Student: Which surface of the target does this minibinder cover?

Tutor: It lies along a helix of bacterial ribosome-binding factor A and reaches onto the neighbouring strands. All structures and binding effects here are computed, not measured.

Student: The target is: MSQRVQRVSELVKRELSMVLERHYRMDNAILTVHEVRATPDLKQCFAYVGIISTAGNEESIIEKLNKQRGAIQREVHKRIVMKNSPQIFFRLDKSVERGVKILNAIDNLPPPADPLPEGEEEPEMK

The starting binder is: NSEEEREEYLEIPEELLEMLDDLLEYIENGNFDEARRTIRELMRRGKRYFSKKMQEILRRIERFLQ

Folding the sequences together gives this model.
């Protein structure tokens, strides 16, 4: 039982990423599979998908993927040699999008022409 | 029971998502002391909930704030 769940998770992540890119590519959004987590019984996999879209329709895209999961599953399972093929469920990765926004905010800060603590003047800092 | 905790391991607590929203606001407003406290707490509490990709992002944010 040592690492079977992890192997299944990695295999599904790889094949799912390829299926989404080939058959579910969108011109106005980029879909990225961040992680797949298989349940211990290997009956279900949860795919955490990041979506970069200018239209703000990330929730709608996840709903659409889940409505199409039967077809997506069949494509993924064709590529995986397994006795029991897990069901795939899609979830929006709500944390990574927030993290990327933070990194973008950092990138938009002024260059360090002078030390940051000086600009804080934070007496309450301590 | 850690297996039951992992049954819900697919859900990030709303509190952690709220902390990420707070962190963004602190950085945008120049509140870097609050930002440092928040990133430390996020890394401590979020270790079991965040994906590996998100943990890498948090480490990058932490390095910037040091």
């Amino acid at each position: 039982m040592s690492q079977r769940v992890q192997r299944v998770s990695e295999l599904v992540k790889r094949e799912l990423s390829m299926v989404l890119e080939r058959h579910y590519r969108m011109d106005n959004a980029i879909l990225t599979v961040h992680e797949v987590r298989a349940t211990p019984d290997l009956k279900q996999c949860f795919a955490y998908v990041g979506i970069i879209s200018t239209a703000g329709n990330e929730e709608s895209i996840i709903e659409k993927l889940n409505k199409q999961r039967g077809a997506i599953q069949r494509e993924v399972h064709k590529r995986i040699v397994m006795k029991n093929s897990p069901q795939i469920f899609f979830r929006l990765d709500k944390s990574v999008e927030r993290g990327v926004k933070i990194l973008n905010a950092i990138d938009n800060l002024p260059p360090p022409a002078d030390p940051l603590p000086e600009g804080e003047e934070e007496p309450e800092m301590k | 029971n850690s297996e039951e905790e992992r049954e819900e391991y697919l859900e990030i607590p709303e509190e952690l998502l709220e902390m990420l929203d707070d962190l963004l606001e602190y950085i945008e407003n120049g509140n870097f002391d609050e930002a440092r406290r928040t990133i430390r707490e996020l890394m401590r509490r979020g270790k079991r909930y965040f994906s590996k990709k998100m943990q890498e992002i948090l480490r990058r944010i932490e390095r910037f704030l040091q």

Each step is compared with the best design so far, the parent sequence. Does the swap R37K weaken or strengthen the binder's grip?

Tutor: Neither, the predicted grip is essentially unchanged. Neither arginine nor lysine makes steady target contact from this spot in binder helix 3. The parent stays.

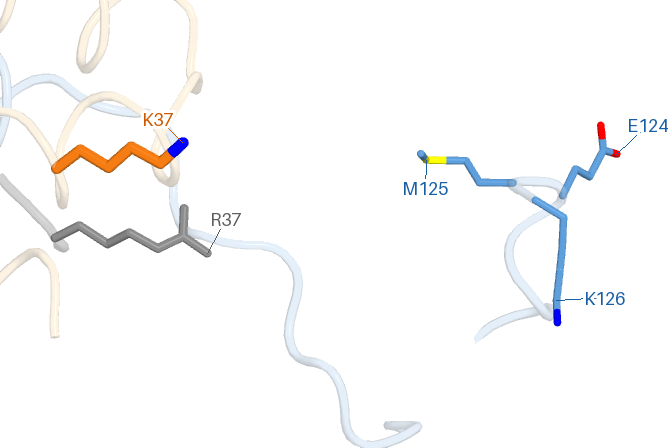
R37K with target Glu124, Met125 and Lys126, the old side chain gray, the new one orange and target residues blue. These views use one predicted model apiece and draw its polar contacts as dashes; the description keeps to bonds found in a majority of the models.

Student: Does L24Y hold the target more firmly?

Tutor: No, about as firmly in the prediction. Leu24 in binder helix 2 rests against target Lys101 and Ile102. Tyrosine also reaches Ala105, but the pose shifts and binder Lys53 loses target Val96, perhaps cancelling the gain. Leucine stays.

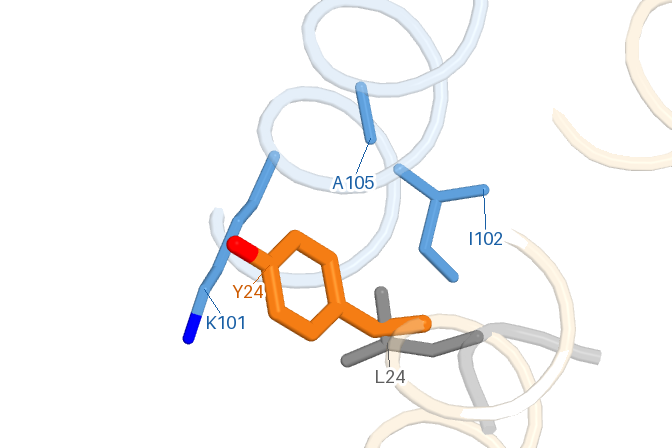
L24Y with target Lys101, Ile102 and Ala105.

Student: Evaluate S51T/I57L: better binder, worse or equivalent?

Tutor: Better, as modelled. In the binder's loop, Ser51 touches only target Glu35; threonine adds Tyr48 and a hydrogen bond to Asp93. In binder helix 4, Leu57 keeps target Gly99 and Leu103 and adds Val96. Binder Tyr9 also gains target Arg37 and Arg91. Threonine's methyl may help orient its hydroxyl, but neither swap is isolated. Both enter the parent sequence.

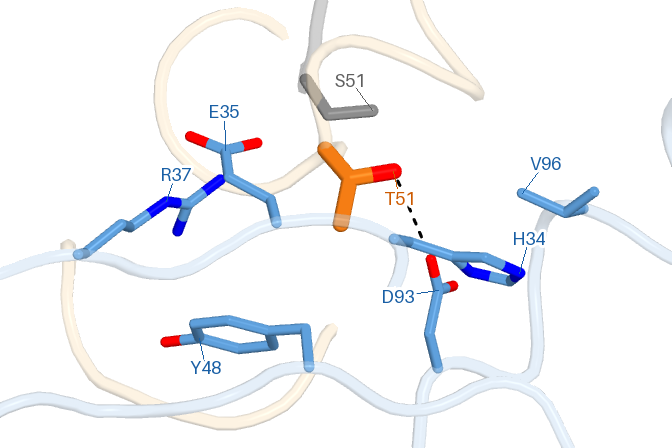
S51T with target Glu35, Tyr48 and Asp93.

Student: Does I39L/T51G leave affinity intact?

Tutor: No, predicted affinity drops sharply. Position 39 in binder helix 3 has no steady target contact either way. Gly51 loses the hydrogen bond to target Asp93 and only grazes Glu35 and Tyr48, making it the likelier cause. Neither is kept.

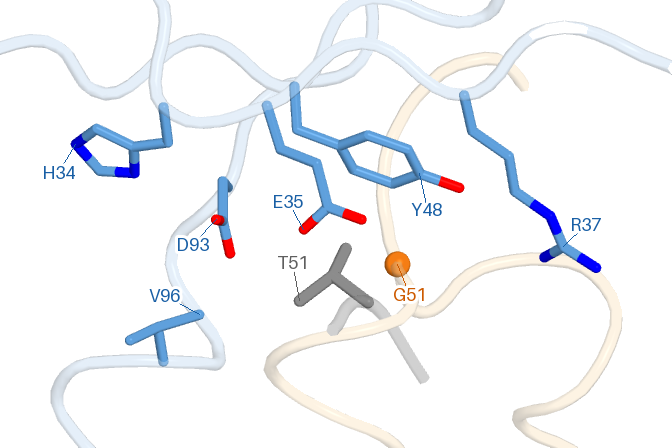
T51G with target Glu35, Tyr48 and Asp93.

Student: Does D21E/L23W weaken or strengthen the grip?

Tutor: It greatly weakens the predicted grip. In the parent's helix 2, Asp21 forms a salt bridge with target Arg98, and binder Leu23 meets target Ile102. The variant has no reliable pose. A longer acid or a bulky ring might fit poorly, but their effects cannot be separated.

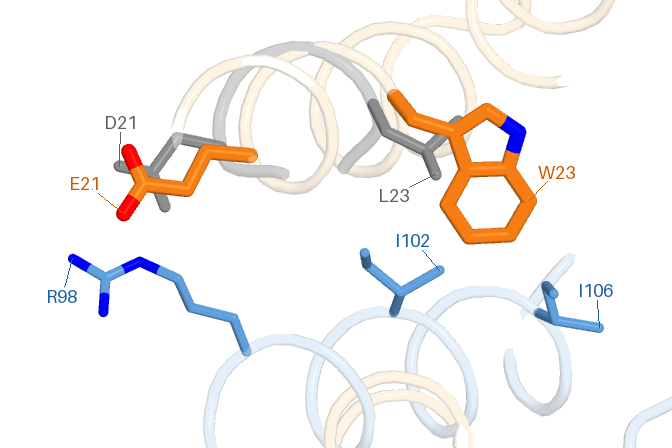
D21E/L23W laid onto the earlier pose, with target Arg98, Ile102 and Ile106.

Student: Is the target held more firmly with E11K/L17Q?

Tutor: No, far less firmly, as computed. Leu17 in binder helix 2 lies against target Lys94, Ser95 and Arg98; glutamine hydrogen-bonds to Arg98 but loses Lys94. Binder loop residue Glu11 rests on target Arg91, which lysine hardly reaches, possibly through charge repulsion. Binder Tyr9 loses contacts too. The parent stands.

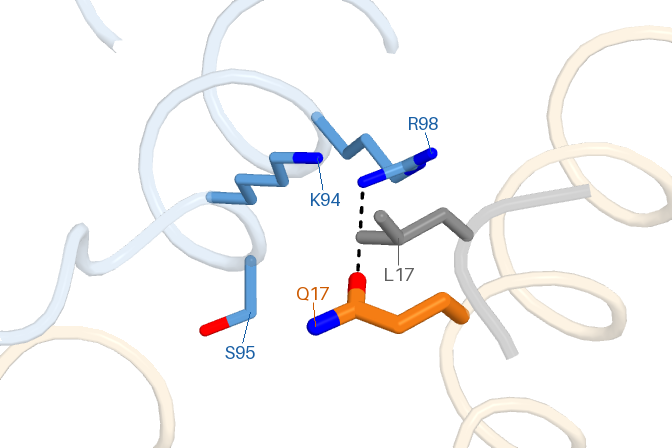
L17Q with target Lys94, Ser95 and Arg98.

Student: Is K53P better, worse or equivalent?

Tutor: A better predicted binder, and the new parent sequence. Binder Lys53 touches target Val96, whereas proline meets His34. Binder Thr51 settles against target Asp93, though binder Leu57 loses target Leu103. The proline sits near the start of helix 4, where its rigid ring is often tolerated and may steady the adjoining loop.

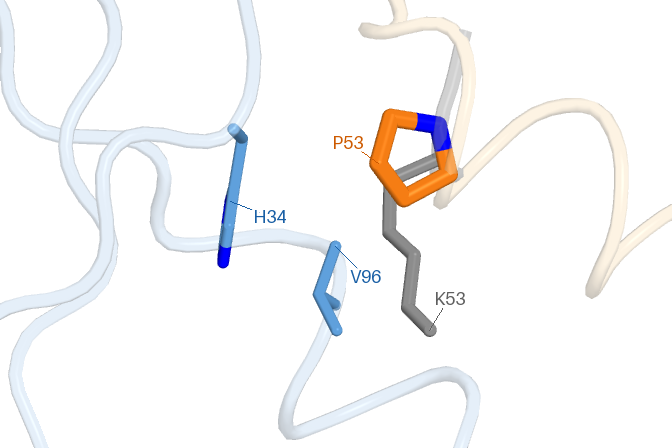
K53P with target His34 and Val96.

Student: Does affinity survive F50I/M54G?

Tutor: No, it is predicted to fall steeply. Binder loop residue Phe50 touches target Ser95 and makes a backbone hydrogen bond to Arg37, while binder Met54 covers target Ser95, Val96 and Gly99. The variant cannot be placed confidently. Both swaps remove nonpolar bulk, and glycine may also loosen helix 4.

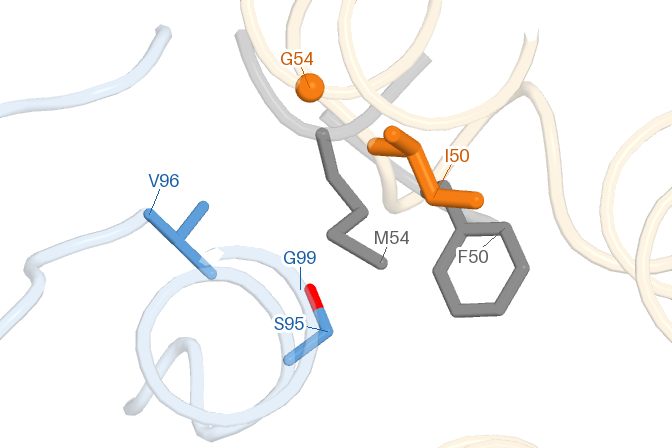
F50I/M54G laid onto the earlier pose, with target Ser95, Val96 and Gly99.

Student: What does L20I/L57P do to the grip?

Tutor: It weakens the modelled grip severely, leaving the pose uncertain. In the parent, Leu20 contacts target Ser95, Arg98 and Ile102, and binder Leu57 contacts target Val96 and Gly99. A proline this deep in helix 4 probably disrupts it, though isoleucine's branching may also matter.

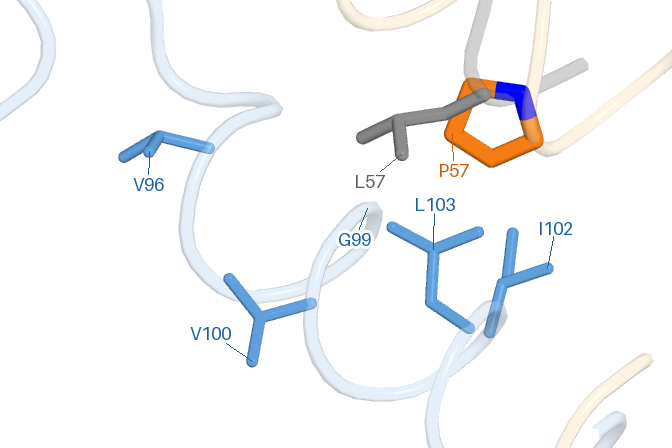
L57P with target Val96, Gly99 and Leu103.

Student: Does E8K bind more firmly than the parent?

Tutor: Yes, more firmly by prediction, so it is carried forward. In binder helix 1, both glutamate and lysine make backbone hydrogen bonds to target Arg37 and Tyr48. Binder Thr51 loses some packing against target Asp93. These contacts do not explain the gain.

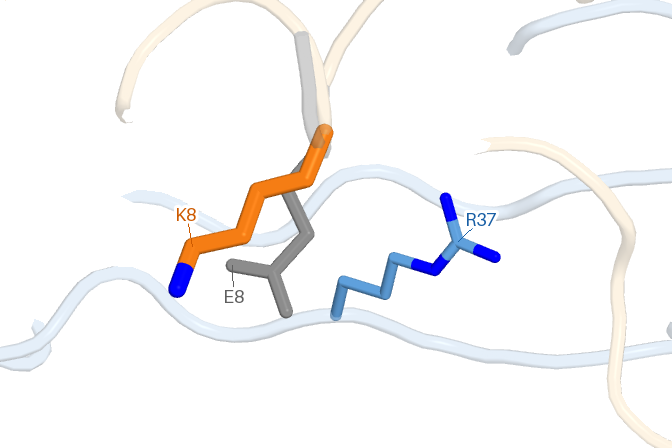
E8K with target Arg37.

Student: How does E14D rate: better, worse or equivalent?

Tutor: Equivalent, as modelled. Glu14 in binder helix 2 only brushes target Lys94, and the shorter aspartate makes no lasting contact, so there seems little to lose. Glutamate stays.

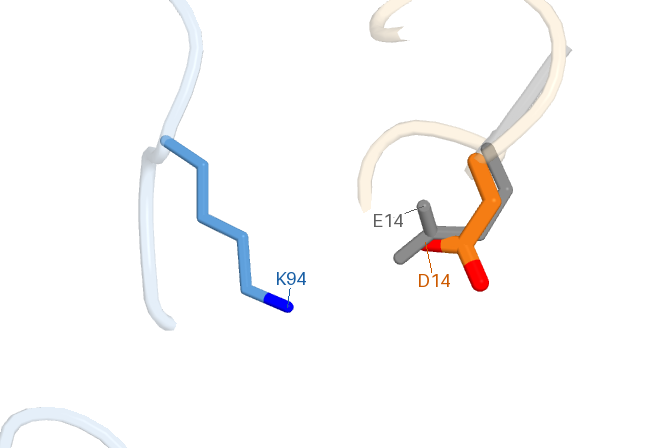
E14D with target Lys94.

Student: Is affinity intact after T51W?

Tutor: No, computed affinity drops heavily. Binder Thr51 fits against target His34, Glu35 and Tyr48 and hydrogen-bonds to Asp93. Tryptophan bonds to the His34 backbone and reaches Val96, but gives up the other partners. Binder Lys8, Tyr9 and Phe50 lose hydrogen bonds to the target's strands, suggesting that the large ring pries this region apart.

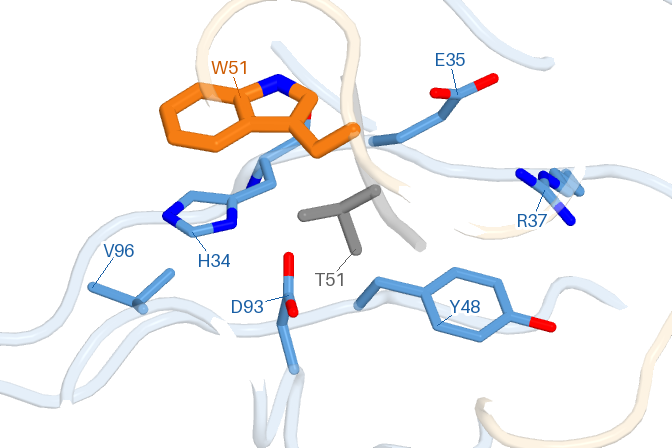
T51W with target His34, Asp93 and Val96.

Student: Does D21P/F32D tighten or loosen the grip?

Tutor: It loosens the predicted grip greatly, and no dependable pose emerges. Proline removes the acid that pairs with target Arg98 and may kink binder helix 2. In helix 3, aspartate puts a charge where binder Phe32 meets target Leu109. Either could hurt.

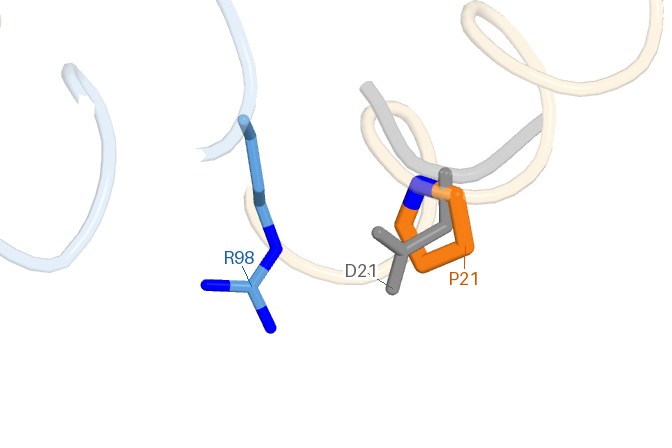
D21P laid onto the earlier pose, with target Arg98.

Student: Does T51G alone hold the target more firmly?

Tutor: No, much less firmly in the model. Of threonine's contacts, only a faint touch on target Glu35 remains, and binder Lys8 loses its backbone bond to target Tyr48. This swap could therefore account for the I39L/T51G result. Glycine seems too small here, and tryptophan too large.

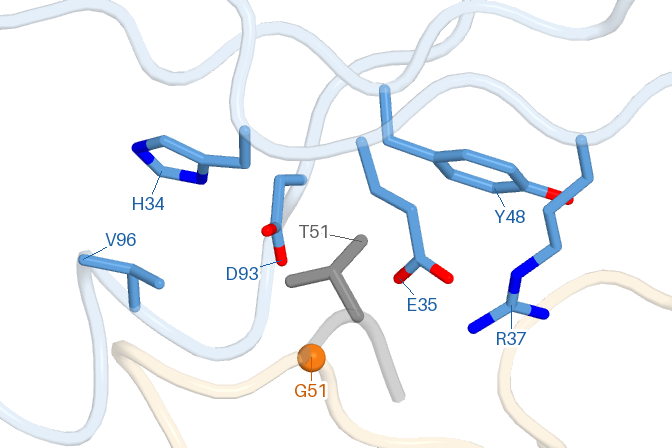
T51G with target His34, Glu35, Tyr48 and Asp93.

Student: Evaluate D21Q: better, worse or equivalent?

Tutor: A far worse predicted binder, with no trustworthy pose. Neutral glutamine cannot replace binder Asp21's salt bridge to target Arg98. Charge probably matters, and length may too, although glutamate appears only alongside L23W.

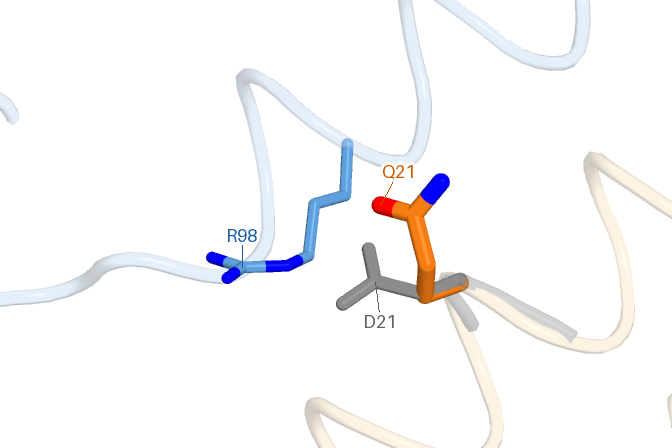
D21Q laid onto the earlier pose, with target Arg98.

Student: Does K8R/F32S preserve affinity?

Tutor: No, expected affinity falls a long way. Binder Arg8 keeps lysine's backbone bonds but brings its positive charge close to target Arg37. Binder Ser32 loses phenylalanine's contact with target Leu109. Repulsion, lost nonpolar contact or both may be responsible, and the parent stays.

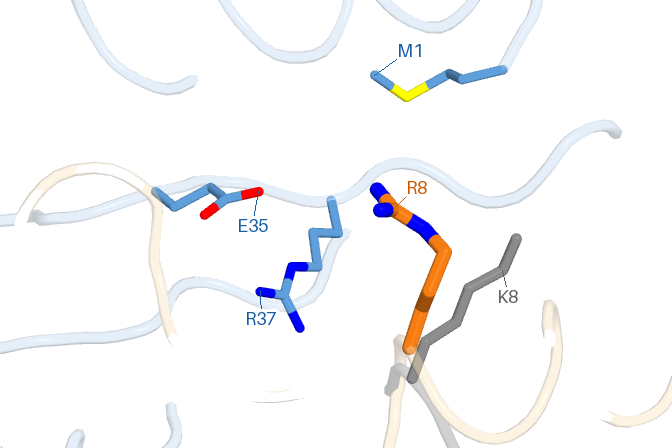
K8R with target Met1, Glu35 and Arg37.

Student: Which design is best overall?

Tutor: The one carrying E8K/S51T/K53P/I57L, predicted to bind far better than the start, with a confidently modelled interface: NSEEEREKYLEIPEELLEMLDDLLEYIENGNFDEARRTIRELMRRGKRYFTKPMQELLRRIERFLQ

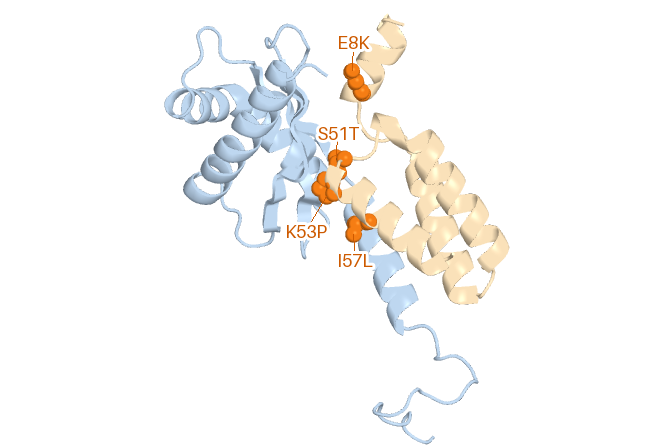
The final complex, target pale blue and binder pale orange, with side chains that differ from the start as orange spheres.

Student: So what does this target want from a binder?

Tutor: The predictions favor a nonpolar face along the target helix, from Ser95 out to Leu109. Binder Leu17, Leu20, Leu23, Phe32, Phe50, Met54 and Leu57 help supply it, though the evidence for each comes from paired swaps. Beside that face, they favor aspartate at binder position 21, opposite target Arg98.

At the strands, they favor a small hydroxyl-bearing threonine at binder position 51 to reach target Asp93, proline at 53, and lysine at 8, whose contacts run through its backbone. They disfavor glycine or great bulk at 51 and losing the acid at 21. Less certainly, they also disfavor prolines deep within helices and polar or tiny replacements on the nonpolar face.